Mutating a nanobody against an XRE family transcriptional regulator

The binder covered a largely helical surface of an XRE family transcriptional regulator, where nonpolar side chains lay among charged ones and short loops. It was a nanobody, whose framework carries the binding loops CDR1, CDR2 and CDR3.

Target sequence: MDSASELRERVKTMRRSAMAAALRNINLHVFKSKASAKQLSEYVADRLEVEPIEVRLWLIGEGVPESHVAGLLAVLNENSVWARHQLLPSERLAKAYEEDLYA

Starting binder: QVQLVESGGGSVQAGGSLRLSCAASGVTSSFVIMGWFRQAPGKQREFVAAISESGSYTYYADSVKGRFTITRDNAKNTMYLQMDSLKPEDTAVYYCNAIDDDYDISGDNYWGQGTQVTVSS

Computed backbone of the complex, before any changes:
């Protein structure tokens, strides 16, 4: 419970942070870092055919849902190079990735 | 300046209920999203629930779905978390969180100082 539960929560935090990083990346490349969170949410929502508030809730919640990962990657990869694991790290990948940063 | 103040925490037996409040003050017209996070000692902060400005969209962590209900009263700038069927696993400090339209994606959200919830078996 303790170690496995902590890893699961860390993964959710990483997914939330990855969603924020994705929006910052879009802001940089599409809006020259001048868009508001509202504008970014609207931009992504239009492309993913969801409501803008859902995108905002992903930022506070647990990141991009699995059903929308491919769509978000398509948006990101118009101007960048992103892989699925950067948006949805697994427990195993999250542990390995963290260890590499501090090794 | 915007301030968020939680209240309503306390100790209850498992199966009991508590209602948390988060009152917002400061110069802002409305928050686009308000939500609750919780953190037990030595653990990562965990998302609990969030609610949109209109109240039309709510989102709950799986661990609390069906037991917790988030609401808000925009006239009072206050958000509530009704917690029913409480379990010892719900023991944590509960933090409210809010985002307004001026929030920069790279900037900080607004956070409260937290209120303790303790559930005894």

All structures were computed, and every verdict on binding came from a modelled interface, not a measurement. Residues are numbered sequentially along each chain, not by an antibody scheme. Each step modified the template, the best design up to that point.

Step 1. With valine 32 to glutamine, isoleucine 33 to tyrosine and serine 52 to phenylalanine, the predicted interface became weaker. In the template, Val32 of CDR1 touched target Arg56, Ile33 lay against target Ile53, Arg56, Leu57 and Ile60, and Ser52 of CDR2 met target Ile53. The variant could not be placed reliably. Larger side chains may have crowded this patch, but no single mutation could be blamed.

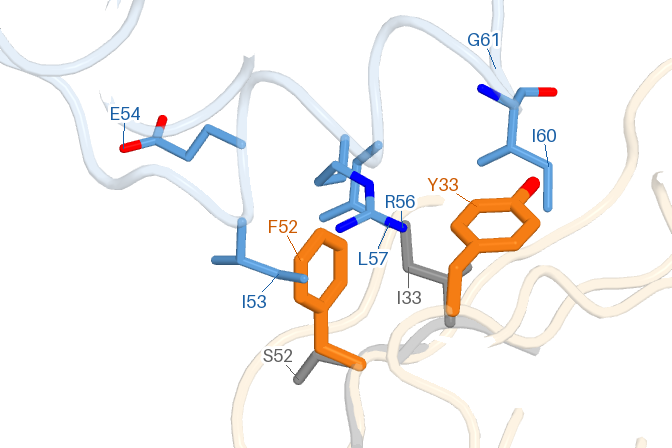
Isoleucine 33 to tyrosine and serine 52 to phenylalanine, overlaid on the earlier pose near target Ile53, Arg56, Leu57 and Ile60, with old side chains gray, new ones orange and target residues blue. Dashes in these pictures mark polar contacts in a single prediction; only those that persist from model to model count as bonds in the text.

Step 2. When the binder took on alanine 50 to methionine, its predicted engagement was impaired. Ala50 of CDR2 had only grazed target Leu57 and Ile60, and the variant had no dependable binding position. There was probably too little room for methionine.

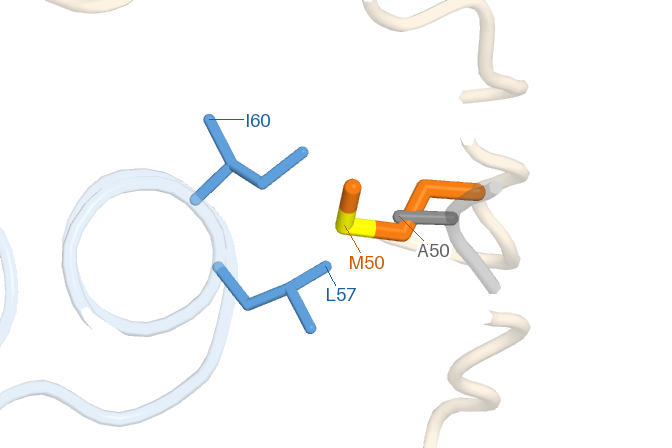
Alanine 50 to methionine, with target Leu57 and Ile60.

Step 3. Serine 106 to isoleucine gave a binder predicted to bind about as strongly as the template. In CDR3, a glancing contact with target Arg24 gave way to packing against target Ala20, with no evident benefit.

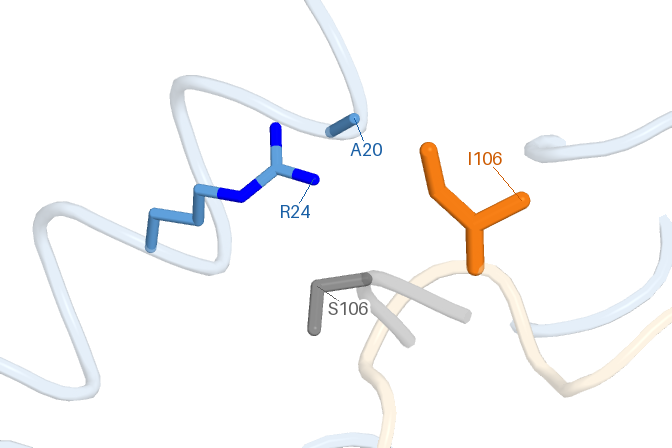
Serine 106 to isoleucine beside target Ala20 and Arg24, with the old binder overlaid on the new pose.

Step 4. Modelled binding by the valine 32 to proline variant resembled that of the template. Valine had rested on target Arg56, whereas proline only brushed it and target Ile53. Binder Ile105 also left target Leu40. These contacts apparently contributed little.

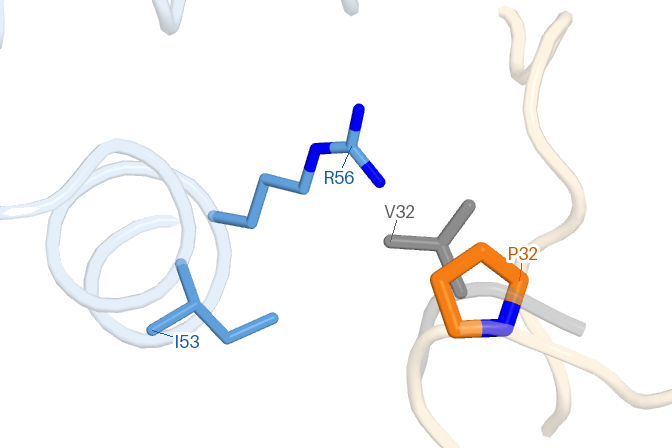
Valine 32 to proline, with target Ile53 and Arg56.

Step 5. Against the template, isoleucine 105 to valine was predicted to leave binding essentially unchanged. Ile105 of CDR3 had reached target Leu23, Arg24, Ala37 and Leu40, while the shorter valine kept only Ala37. A position could evidently touch a broad area without being essential.

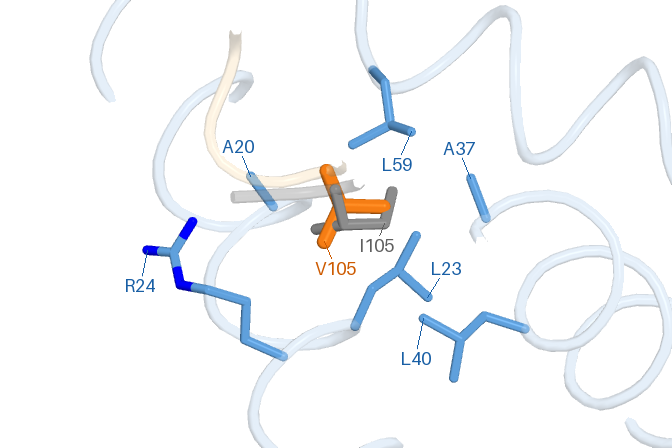
Isoleucine 105 to valine, with target Leu23, Arg24, Ala37 and Leu40.

Step 6. Under tyrosine 57 to asparagine, isoleucine 105 to valine and serine 106 to threonine, the computed interface weakened. No trustworthy pose emerged. Since Val105 alone had been tolerated, the other mutations or the combination were suspect. Asparagine may have been too short to replace the CDR2 tyrosine across target Glu51, Ile53 and Leu57.

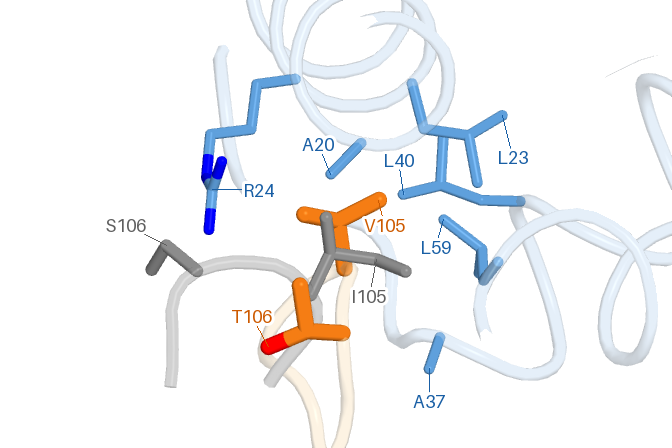
Isoleucine 105 to valine and serine 106 to threonine, near target Ala20, Leu23, Arg24 and Leu40.

Step 7. With valine 32 to isoleucine, predicted engagement was greatly enhanced, and this variant became the template. Isoleucine kept target Arg56 and reached target Ala37. In CDR3, Asp101 traded its salt bridge with target Arg56 for hydrogen bonds to target Ser36 and the Ala37 backbone, while Ile99 gained target Leu59. The added carbon seemed to help seat the neighbouring loop.

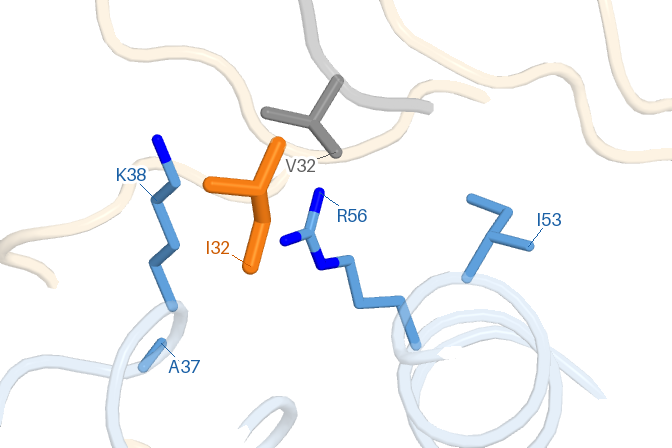
Valine 32 to isoleucine, with target Ala37, Lys38, Ile53 and Arg56.

Step 8. Glycine 35 to serine, tyrosine 103 to serine and serine 106 to arginine gave a binder expected to bind far more weakly than the template. Gly35 had skimmed target Ile60, Tyr103 had lacked a steady contact, and Ser106 had rested on target Arg24. The variant's placement was uncertain. Crowding at position 35 or repulsion between Arg106 and target Arg24 was plausible, but neither was isolated.

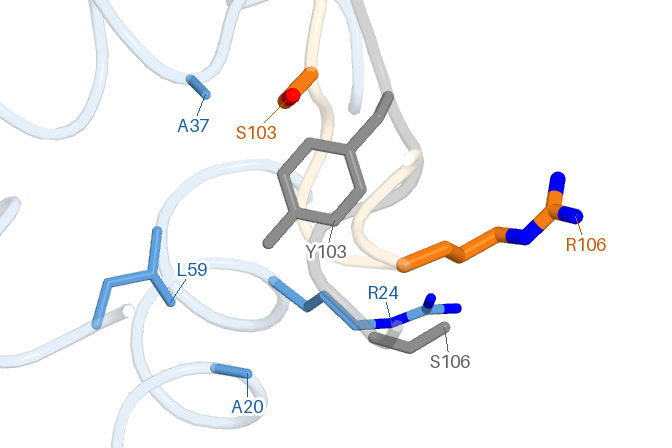
Serine 106 to arginine and tyrosine 103 to serine, overlaid on the earlier pose near target Ala20, Arg24, Ala37 and Leu59.

Step 9. Predicted binding by the tyrosine 103 to tryptophan variant surpassed that of the template, which it replaced. Where tyrosine had found no lasting partner, tryptophan lay against target Ala20, Leu23, Arg24 and Leu59, taking over Leu23 and Arg24 from binder Ile105. Binder Asp104 gained a hydrogen bond to target Asn27. The larger ring probably covered this mostly nonpolar patch more fully.

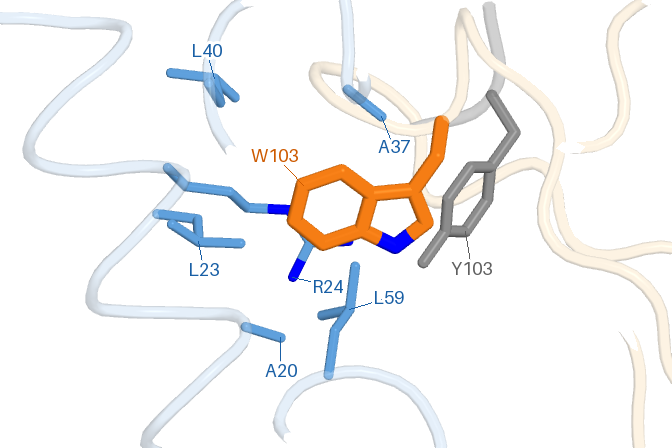
Tyrosine 103 to tryptophan, with target Ala20, Leu23, Arg24 and Leu59.

Step 10. Together, isoleucine 33 to valine, tyrosine 59 to asparagine and glycine 107 to aspartate were predicted to leave a much poorer binder. Val33 kept target Ile60 but lost Arg56 and Leu57. Asn59 scarcely reached target Leu57 and lacked the tyrosine's hydrogen bond to target Glu62. Asp107 found no steady partner. Thinner packing may have outweighed a new salt bridge from binder Asp102 to target Lys34.

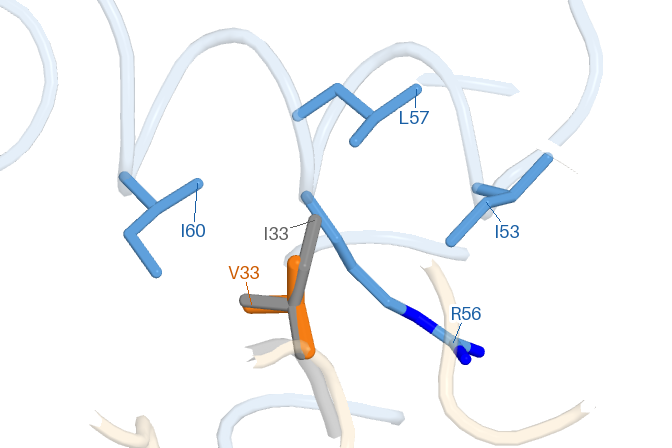
Isoleucine 33 to valine, with target Ile53, Arg56, Leu57 and Ile60.

Step 11. Under tyrosine 57 to glutamate, aspartate 104 to phenylalanine and glycine 107 to aspartate, the modelled interface became far weaker. Glu57 gave up packing on target Ile53 and Leu57 and brought negative charge near target Glu51. Phe104 could not keep the hydrogen bond to target Asn27. Asp107 formed a salt bridge with target Arg24, apparently too little to offset these changes.

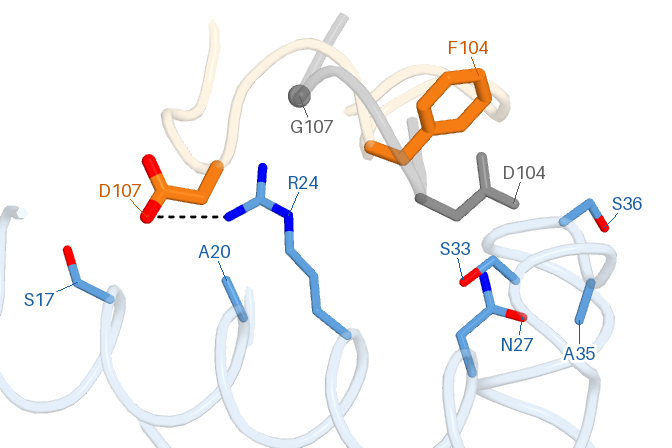
Aspartate 104 to phenylalanine and glycine 107 to aspartate, near target Arg24 and Asn27.

Step 12. When the binder took on serine 56 to arginine, tyrosine 57 to arginine and tyrosine 59 to leucine, its predicted engagement was enhanced, and all three entered the template. Binder position 56 still made no steady contact. Arg57 preserved packing on target Ile53 and Leu57 and added a salt bridge to target Glu54. Binder Leu59 kept target Leu57 but lost the hydrogen bond to target Glu62. Arginine's long chain and positive tip plausibly suited this acidic edge, although the credit could not be divided.

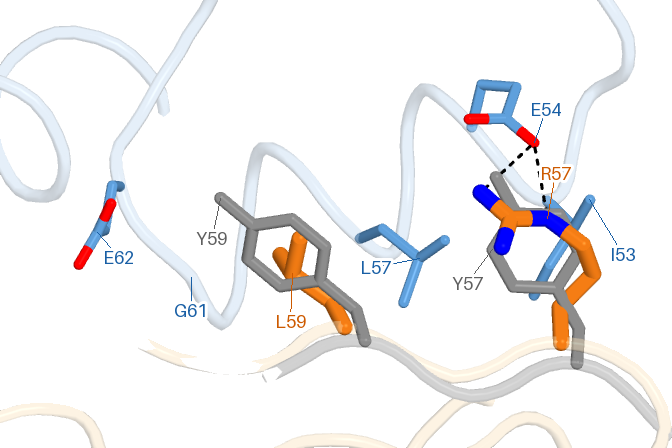
Tyrosine 57 to arginine and tyrosine 59 to leucine, with target Ile53, Glu54, Leu57 and Glu62.

Step 13. Isoleucine 105 to tyrosine gave a binder predicted to bind more weakly than the template. Ile105 had by then settled on target Ala35, whereas tyrosine lay against target Arg24 and Leu40. Binder Trp103 and Asp104 both lost Arg24, including the aspartate's salt bridge. The bulky ring may have disturbed its neighbours.

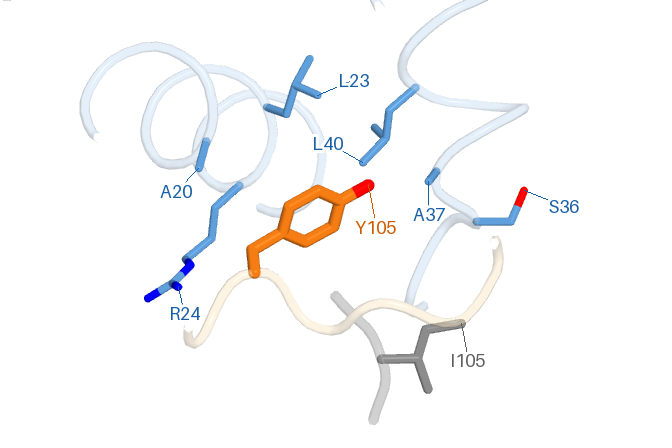
Isoleucine 105 to tyrosine near target Leu23, Arg24 and Leu40, with the old binder overlaid on the new pose.

Step 14. Computed binding by the isoleucine 105 to asparagine variant was similar to the template's, which was retained. Asparagine exchanged target Ala35 for Arg24, and binder Asp104 lost its bonds to target Arg24 and Asn27. Losing that salt bridge was therefore unlikely to explain step 13 by itself. Here, Trp103 kept its contacts.

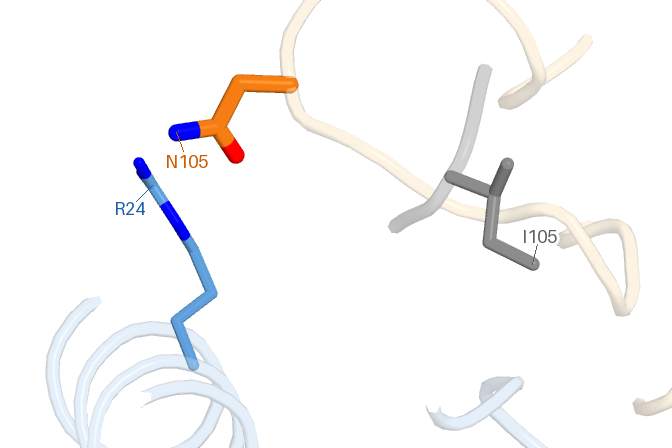
Isoleucine 105 to asparagine beside target Arg24, with the old binder overlaid on the new pose.

Step 15. Against the template, aspartate 101 to threonine was predicted to leave a far poorer binder. Asp101 had hydrogen bonded to target Ser36 and the backbone of target Ala37 and Lys38, while threonine merely touched Ala37. Framework Phe37 and Phe47 also lost target Ile60. The carboxylate, a good acceptor for backbone amides, probably anchored the wider interface.

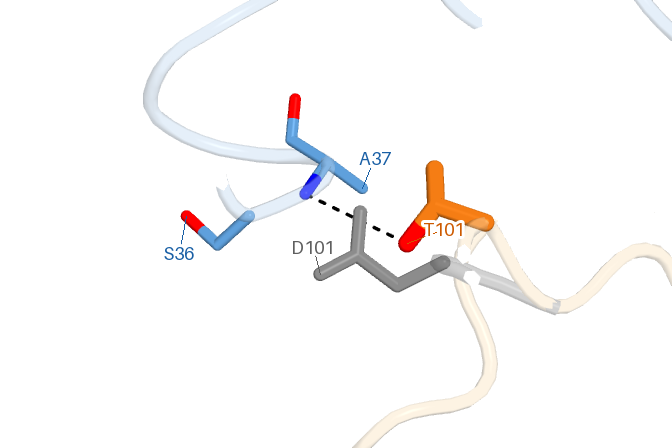
Aspartate 101 to threonine beside target Ser36 and Ala37, with the old binder overlaid on the new pose.

Step 16. Under isoleucine 33 to proline, the predicted interface became much weaker. Ile33 had sat against target Ile60, and the variant had no reliable pose. Proline, which restricts the backbone and lacks an amide hydrogen, may have distorted CDR1 as well as removing that packing.

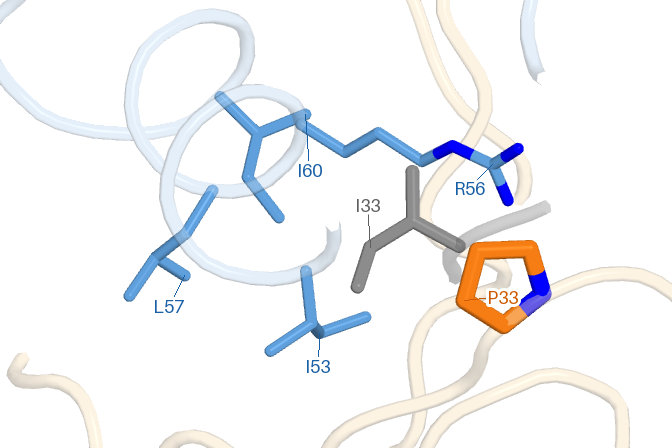
Isoleucine 33 to proline, with target Ile53, Arg56, Leu57 and Ile60.

The best design was the template from step 12, carrying Ile32, Arg56, Arg57, Leu59 and Trp103. Its interface was modelled with confidence, and it was predicted to bind far better than the starting binder.

Final binder: QVQLVESGGGSVQAGGSLRLSCAASGVTSSFIIMGWFRQAPGKQREFVAAISESGRRTLYADSVKGRFTITRDNAKNTMYLQMDSLKPEDTAVYYCNAIDDDWDISGDNYWGQGTQVTVSS

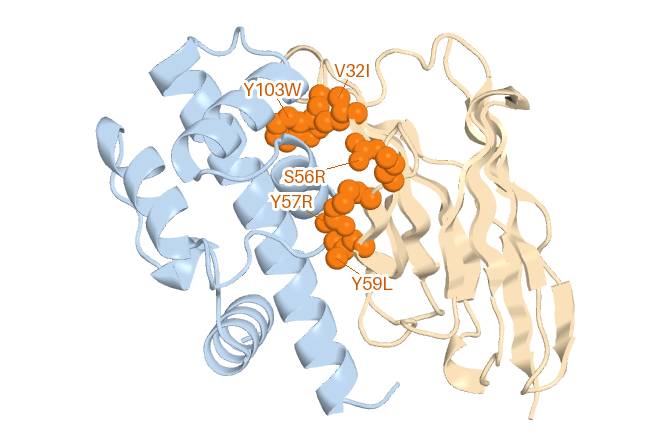
The final complex, with the target pale blue, the binder pale orange and side chains that differ from the start as orange spheres.

The predictions favored nonpolar cover for target Ile53, Leu57 and Ile60, with binder Ile33, Phe37, Phe47, Ala50 and Ile99 gathered around Ile60. They favored isoleucine at binder position 32 beside target Ala37, aspartate at 101 for hydrogen bonds to target Ser36 through Lys38, and tryptophan at 103 over target Ala20, Leu23, Arg24 and Leu59. A long, positive side chain at binder position 57 appeared to suit target Glu54, though it was tested only in combination. Binder position 105 tolerated modest side chains, polar or nonpolar. The predictions disfavored proline at binder position 33, methionine at 50, threonine at 101 and tyrosine at 105 and, less certainly, short or acidic residues at 57.